# A Miniprotein Against the Strand and Helix of a Fungal Protein

How do you hold on to a protein by one of its β-strands? The backbone offers hydrogen bonds, but water can make those too. A binder has to pair with the strand and also find side chains that suit the mix of greasy, polar and charged groups around it.

Our target is an endonuclease/exonuclease/phosphatase domain-containing protein from the Mycenaceae, and what we have here may be just one domain of it. The structures and binding effects we discuss may be plausible, but all are computed, and none is measured.

The target sequence: MPEYPPVVNQPRRLTIWQQNLDRGLDNQHELLQAMGRDRYHFAALQEPYMDHNKKTRANSWWTAVYPTGHDASEERSRAVTLVSRTLPTNSWSQIHIPCPDLVGVEFRGDFGTLRIMNIYNDGDHDETLEALWNYMHSPESR

The starting binder, 63 residues long: MEDYFDEDFSKLSKEIKEKAKKIVEKFKKIKAKKKIFLLRLKSGTLYIFIKNGNELLAIIINL

Here is the predicted structure of the unmutated complex.
Amino acid sequence: MPEYPPVVNQPRRLTIWQQNLDRGLDNQHELLQAMGRDRYHFAALQEPYMDHNKKTRANSWWTAVYPTGHDASEERSRAVTLVSRTLPTNSWSQIHIPCPDLVGVEFRGDFGTLRIMNIYNDGDHDETLEALWNYMHSPESR
Amino acid sequence: MEDYFDEDFSKLSKEIKEKAKKIVEKFKKIKAKKKIFLLRLKSGTLYIFIKNGNELLAIIINL
């Protein structure tokens, strides 16, 4: 059991790490060490490290969630959300908003629904905030 | 609506206050029957929590 994440049916408290990594690999290694294995459920990363295949650095304790359209985009995404593998996979899903700087995830439980929007805000344009705004006025946002 | 700040708001630059205010005003215009806003600003990152019944939206955004 200690060699892979235990499944946690309904955690009593949800914890979120947020950090801008300035695309630094060393910063991302330090982040992964600091978060440990089961102390955090989500990590909202801005400007994470990306390798030449546009993959960020993670480990077996985390599922990396990229913006919708990330693989097809010519631009590097500047937001990635890590979801702890201690959460049941049927308890969460990605909210698909086609935007390279926004990652949405939804977590469901007896408490209701938590939606987390991780956003890198480029000061040179408002496109990412407009994408979020359009989502929030869509039928999908409930 | 409740506003919570980790940093002394008076110490923030005018530019950061204006950016935060602009973003917050955009989300205050969301049409919802009942909603509760909680705001947190820490180290240049704005956290917006919008609660509507048993649904909670957490927006995490750099300024």

In the starting model, the binder's third strand and the loop leading into it pair with the target's backbone from Thr113 to Ile119. The binder's first helix lies against a target helix bearing Leu129, Leu132, Trp133 and Met136. We compare each mutant with the template, meaning the best design so far.

## The paired strands

We begin with E55D and I60D, and predicted affinity falls sharply. In the template, binder Glu55 forms a salt bridge with target Arg115, while Ile60 rests against target Gln18 and pairs with the backbone of Met117 and Ile119. The mutant cannot be placed reliably, so we can only infer the trouble: aspartate shortens the reach at 55 and puts a charge into a sheltered spot at 60.

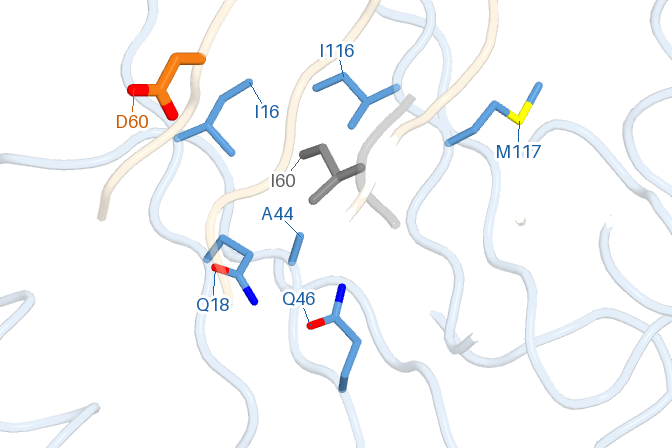
I60D, laid onto the template's pose near Ile16, Gln18 and Ile116, with the old side chain in gray, the new one in orange and target residues in blue. The close-ups each come from a single predicted structure, whose polar contacts are dashed; the text counts only contacts that most of the models share.

Next come L57E and I61T, which make the design far less likely to bind, by the model. Binder Leu57 lay among target Arg115, Met117 and Met136, and Ile61 against Ile119, Asn121 and Leu129. Again the docking is uncertain. Both substitutions bring polar groups to largely greasy surroundings, probably at a cost in desolvation, and we keep neither.

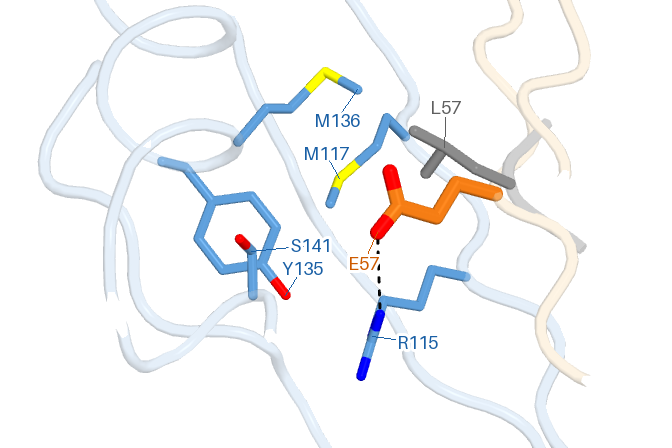
L57E beside target Arg115, Met117, Tyr135 and Met136.

## The helix face and the strand's ends

With K22E and I30Y, predicted binding is essentially unchanged. Binder position 22 has no lasting contact with either side chain. Tyr30 still meets target Trp133, but trades isoleucine's contact with Met136 for one with His137, including a hydrogen bond through the backbone. The exchange looks even, and the template stays.

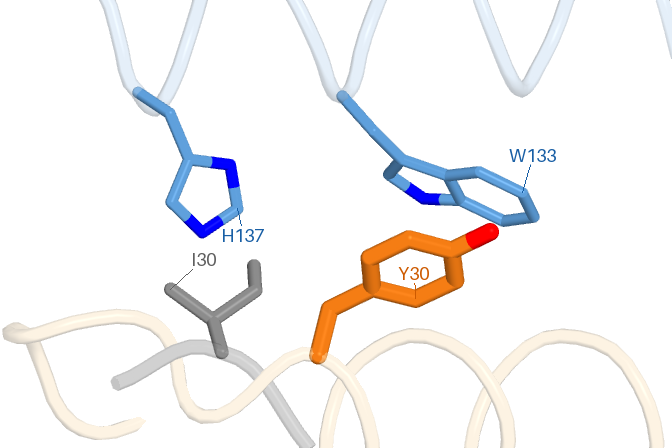
I30Y near target Trp133 and His137, with the old binder laid onto the new pose.

I23A with N62R also leaves predicted affinity about where it was. Ala23 gives up the binder's contact with target Leu129. Arg62 keeps asparagine's contact with Tyr120, reaches Asn20 and Gln46, and pairs its backbone with Ile119 and Asn121. A gain may be offsetting a loss, or neither may matter much.

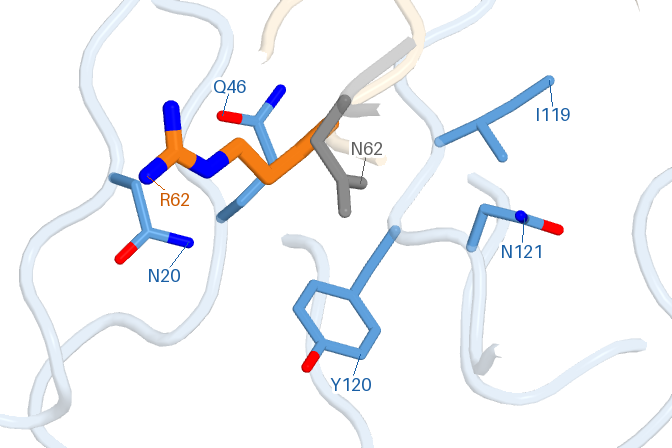
N62R among target Asn20, Gln46, Tyr120 and Asn121.

Now take F9E, K33E and L57M: predicted binding is improved. Binder positions 9 and 33 stay clear of the target. Met57 has the same neighbors as leucine did, target Arg115, Met117 and Met136, though its flexible, nonpolar chain may fit them better. Nearby, binder Ile59 picks up Met117, and Asn62 moves its hydrogen bond from Asn121 to Asn20. We cannot credit any single substitution, and all three enter the template.

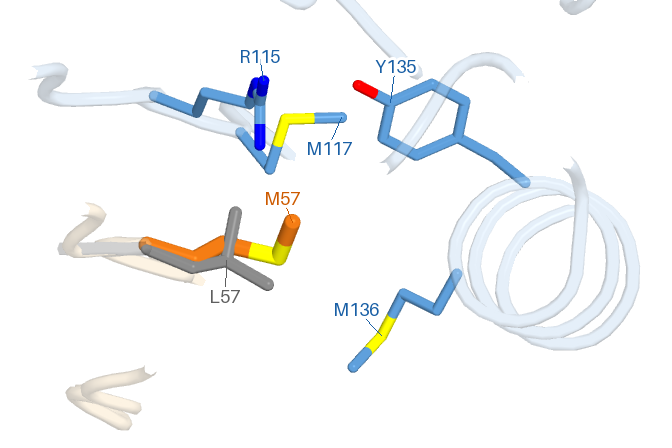
L57M among target Arg115, Met117, Tyr135 and Met136.

## Along the sheet

The pair I50W and I60S is predicted to destabilize the complex. The binder docks differently: Trp50 now lies against target Gln18, whereas Ile50 only grazed Met136. Ser60 pairs with the backbone of Arg115 in place of Met117 and Ile119, and has lost Gln18. Serine's weaker taste for β-strands, or tryptophan's bulk, could be behind the rearrangement.

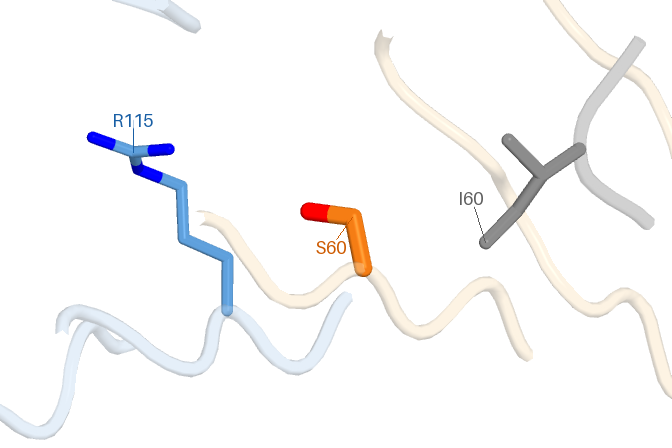
I60S near target Arg115, with the old binder laid onto the new pose.

For L56R with I61L, predicted affinity decreases. Binder Arg56 keeps the backbone bonds to target Thr113 and Arg115 and the contact with Leu114, and Leu61 still meets Ile119. Binder Asn62 swings from Asn20 and Gln46 back to Asn121. These contacts explain little, though a charge beside Leu114 may be unwelcome.

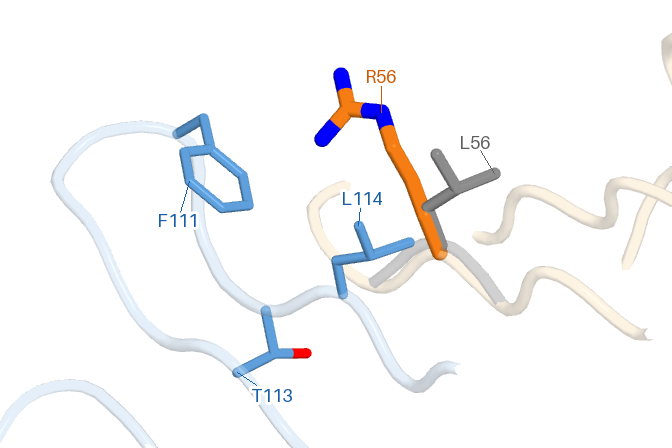
L56R beside target Phe111, Thr113 and Leu114.

Combine L56R with I23V, and predicted binding is again reduced. This time binder Arg56 loses target Leu114, the shorter Val23 hardly reaches Leu129, and Asn62 drops its hydrogen bond to Asn20. Since even alanine was tolerated at 23, in different company, suspicion falls on the shared arginine.

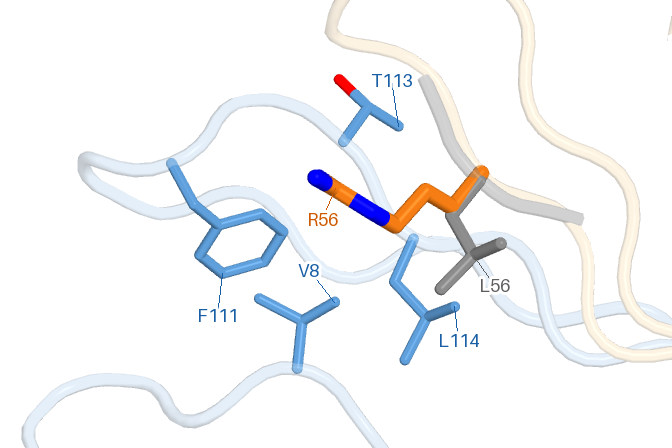
L56R with target Val8, Phe111, Thr113 and Leu114.

N54D and A58H give a mutant that is less likely to bind, by the model. Both binder positions keep their backbone bonds, but Asp54 no longer touches target Gly112, and binder Ile59 loses Met136. Histidine may be too large for the space alanine occupied. The template stands.

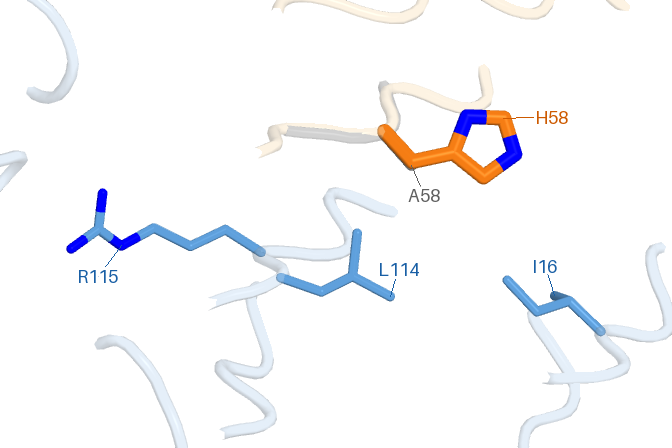
A58H beside target Ile16, Leu114 and Arg115.

## Around the target's Trp133

With K26L and I30L, predicted affinity rises. Binder Leu26 lies against target Trp133 as lysine did, but offers the indole ring a wholly nonpolar partner. Ile30 only brushed Trp133 and Met136 in the template, whereas Leu30 settles against both. Better burial of this greasy patch is a reasonable explanation, and both leucines are carried forward.

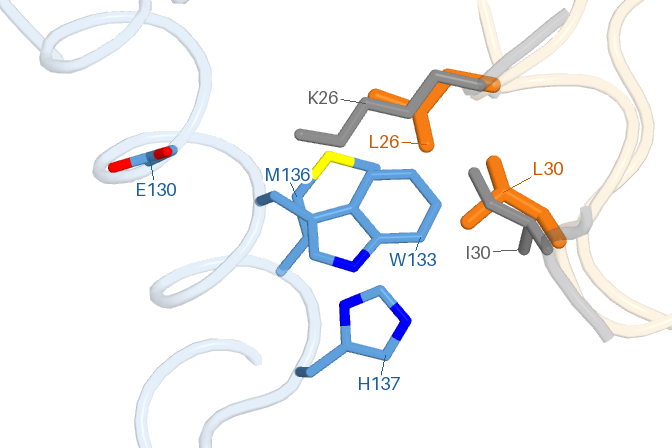
I30L and K26L near target Glu130, Trp133, Met136 and His137.

What about L26K and L30I, together with F49Y? Predicted binding is greatly reduced. Binder Lys26 leaves target Trp133 and just skims Glu130, Ile30 loses Met136, and position 49 remains out of contact. Two other template contacts disappear: binder Lys34's hydrogen bond to the backbone of Met136, and Leu63's contact with Asn121. This fits a role for the leucines, although the tyrosine could contribute.

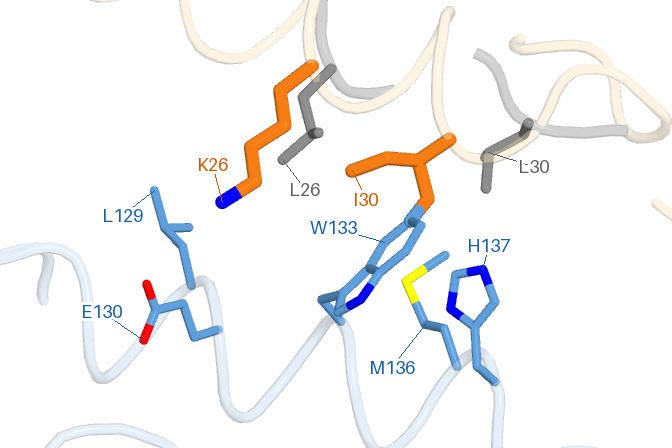
L30I and L26K near target Glu130, Trp133 and Met136.

F27L, I50K and L56I together are predicted to destabilize the complex severely. Binder Phe27 spanned target Leu132 and Met136, and leucine holds neither. Lys50 brings a charged side chain against Met136, while Ile56 preserves leucine's contacts. The Lys34 and Leu63 contacts go again. Losing the aromatic ring is a likely cause, but it is not isolated.

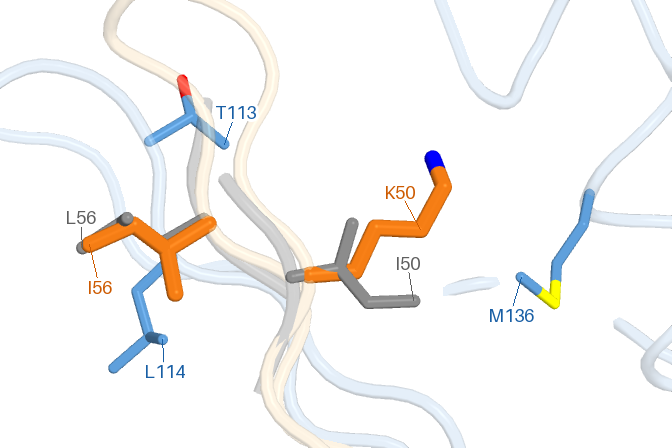
L56I and I50K with target Thr113, Leu114 and Met136.

For D3V with L26K, predicted affinity drops steeply. Yet binder position 3 stays away from the target, Lys26 still meets Trp133, and the only loss is Leu63's contact with Asn121. The contacts do not account for an effect this large.

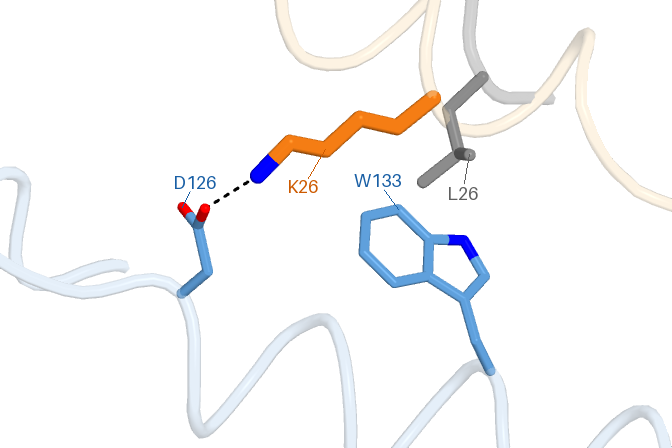
L26K near target Asp126 and Trp133.

## The third strand and its neighboring loops

E55L and L56F make binding less likely, by the model. Binder Leu55 lies along target Thr113 and Arg115 but cannot form glutamate's salt bridge. Phe56 keeps its old partners and adds Phe111, while Lys34 loses its hydrogen bond. The added nonpolar contact apparently fails to repay the polar losses.

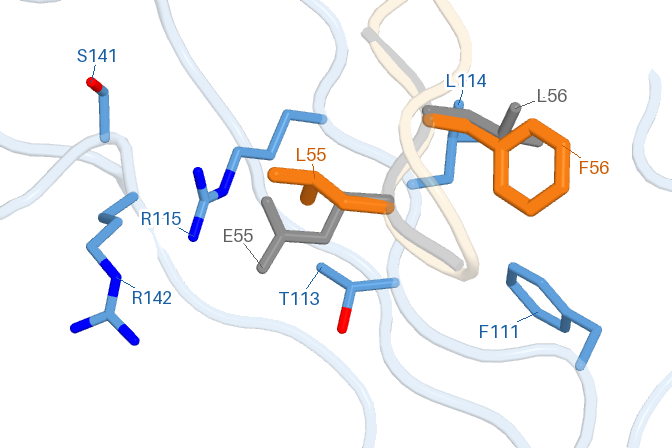
L56F and E55L beside target Phe111, Thr113, Leu114 and Arg115.

When L26K is paired with N54G, predicted binding is about unchanged. Binder Lys26 stays on target Trp133, and Gly54 keeps the bond to Thr113, which needs only backbone atoms. So lysine at 26 is not always costly, unless glycine is compensating, and we should hesitate to blame it alone for the earlier losses. We keep the template.

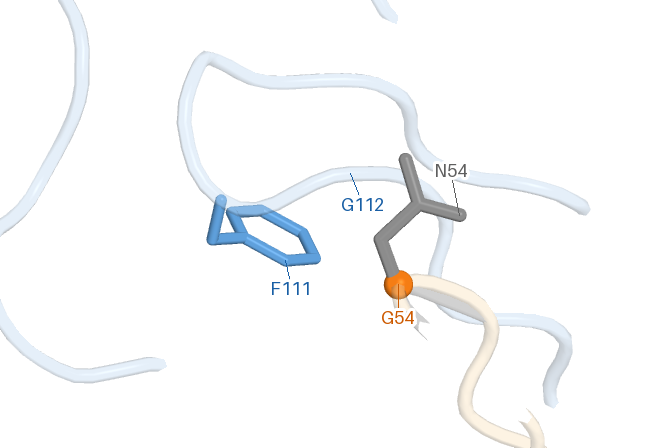
N54G near target Phe111 and Gly112.

With A58V, I60F and I61F, predicted affinity decreases greatly. Binder Val58 and Phe60 keep their backbone pairing, and Phe60 adds target Ile16, Ala44 and Ile116 to its contact with Gln18. Phe61 extends from Ile119 to Asn121 and Leu129, while Leu63 loses Asn121. Touching more of the target evidently does not ensure a better fit, and three enlarged side chains may crowd the strand.

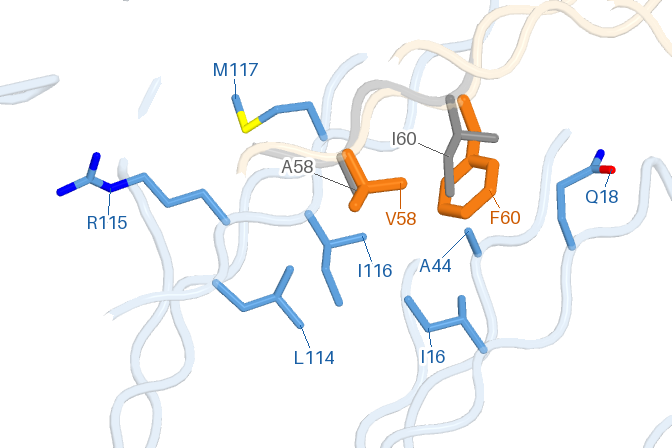
I60F and A58V among target Ile16, Gln18, Ala44, Leu114 and Ile116.

The combination of F27L, E55Y and L63M reduces predicted binding by a wide margin. Binder Leu27 again lets go of target Leu132 and Met136. Tyr55 rests on Thr113 and Arg115 without a salt bridge, and Met63 scarcely reaches Asn121. The binder shifts, and Asn54 loses its backbone bond to Thr113. Any of these losses could contribute.

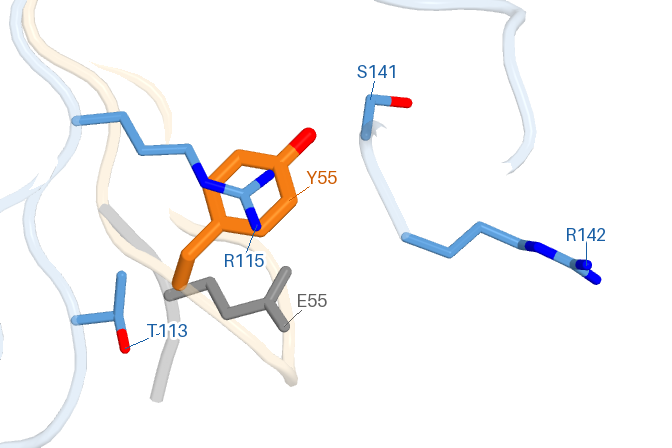
E55Y beside target Thr113, Arg115, Ser141 and Arg142.

## The whole interface

The best design is the template carrying F9E, K26L, I30L, K33E and L57M. Its interface is modelled with confidence, and it is far more likely to bind than the starting design, by the model.

Its sequence: MEDYFDEDESKLSKEIKEKAKKIVELFKKLKAEKKIFLLRLKSGTLYIFIKNGNELMAIIINL

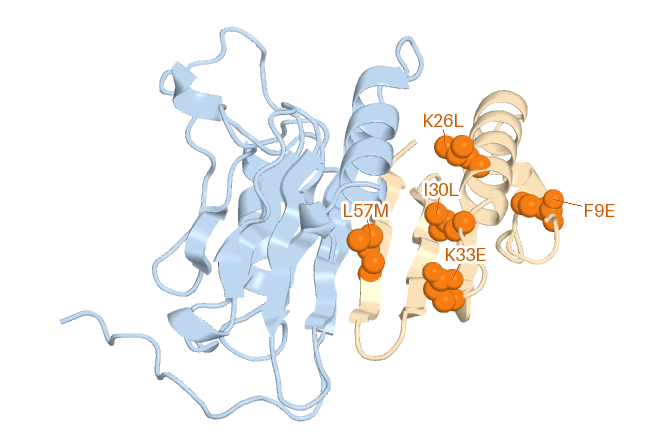
The final complex, with the target in pale blue, the binder in pale orange and the side chains that differ from the start as orange spheres.

What does this target want? Because the substitutions came in groups, our advice for each position is an inference. The predictions favor a binder strand paired along target Thr113 to Asn121, with glutamate at binder position 55 for Arg115, leucine at 56 beside Leu114, and a small alanine at 58. They favor methionine at 57 and isoleucine at 59, bridging Met117 and the target helix, and isoleucine at 60 and 61, against Gln18 and Ile119. At the polar rim, binder Thr45 and Tyr47 hydrogen-bond to target Gln18, and Asn62 to Asn20.

Over the target's Leu132, Trp133 and Met136, the predictions favor nonpolar cover from binder Phe27, Leu30 and, less certainly, Leu26. They disfavor giving up the salt bridge or the ring at 27, placing charged or polar side chains at 56, 57, 60 or 61, and adding bulk at 58, 60 and 61.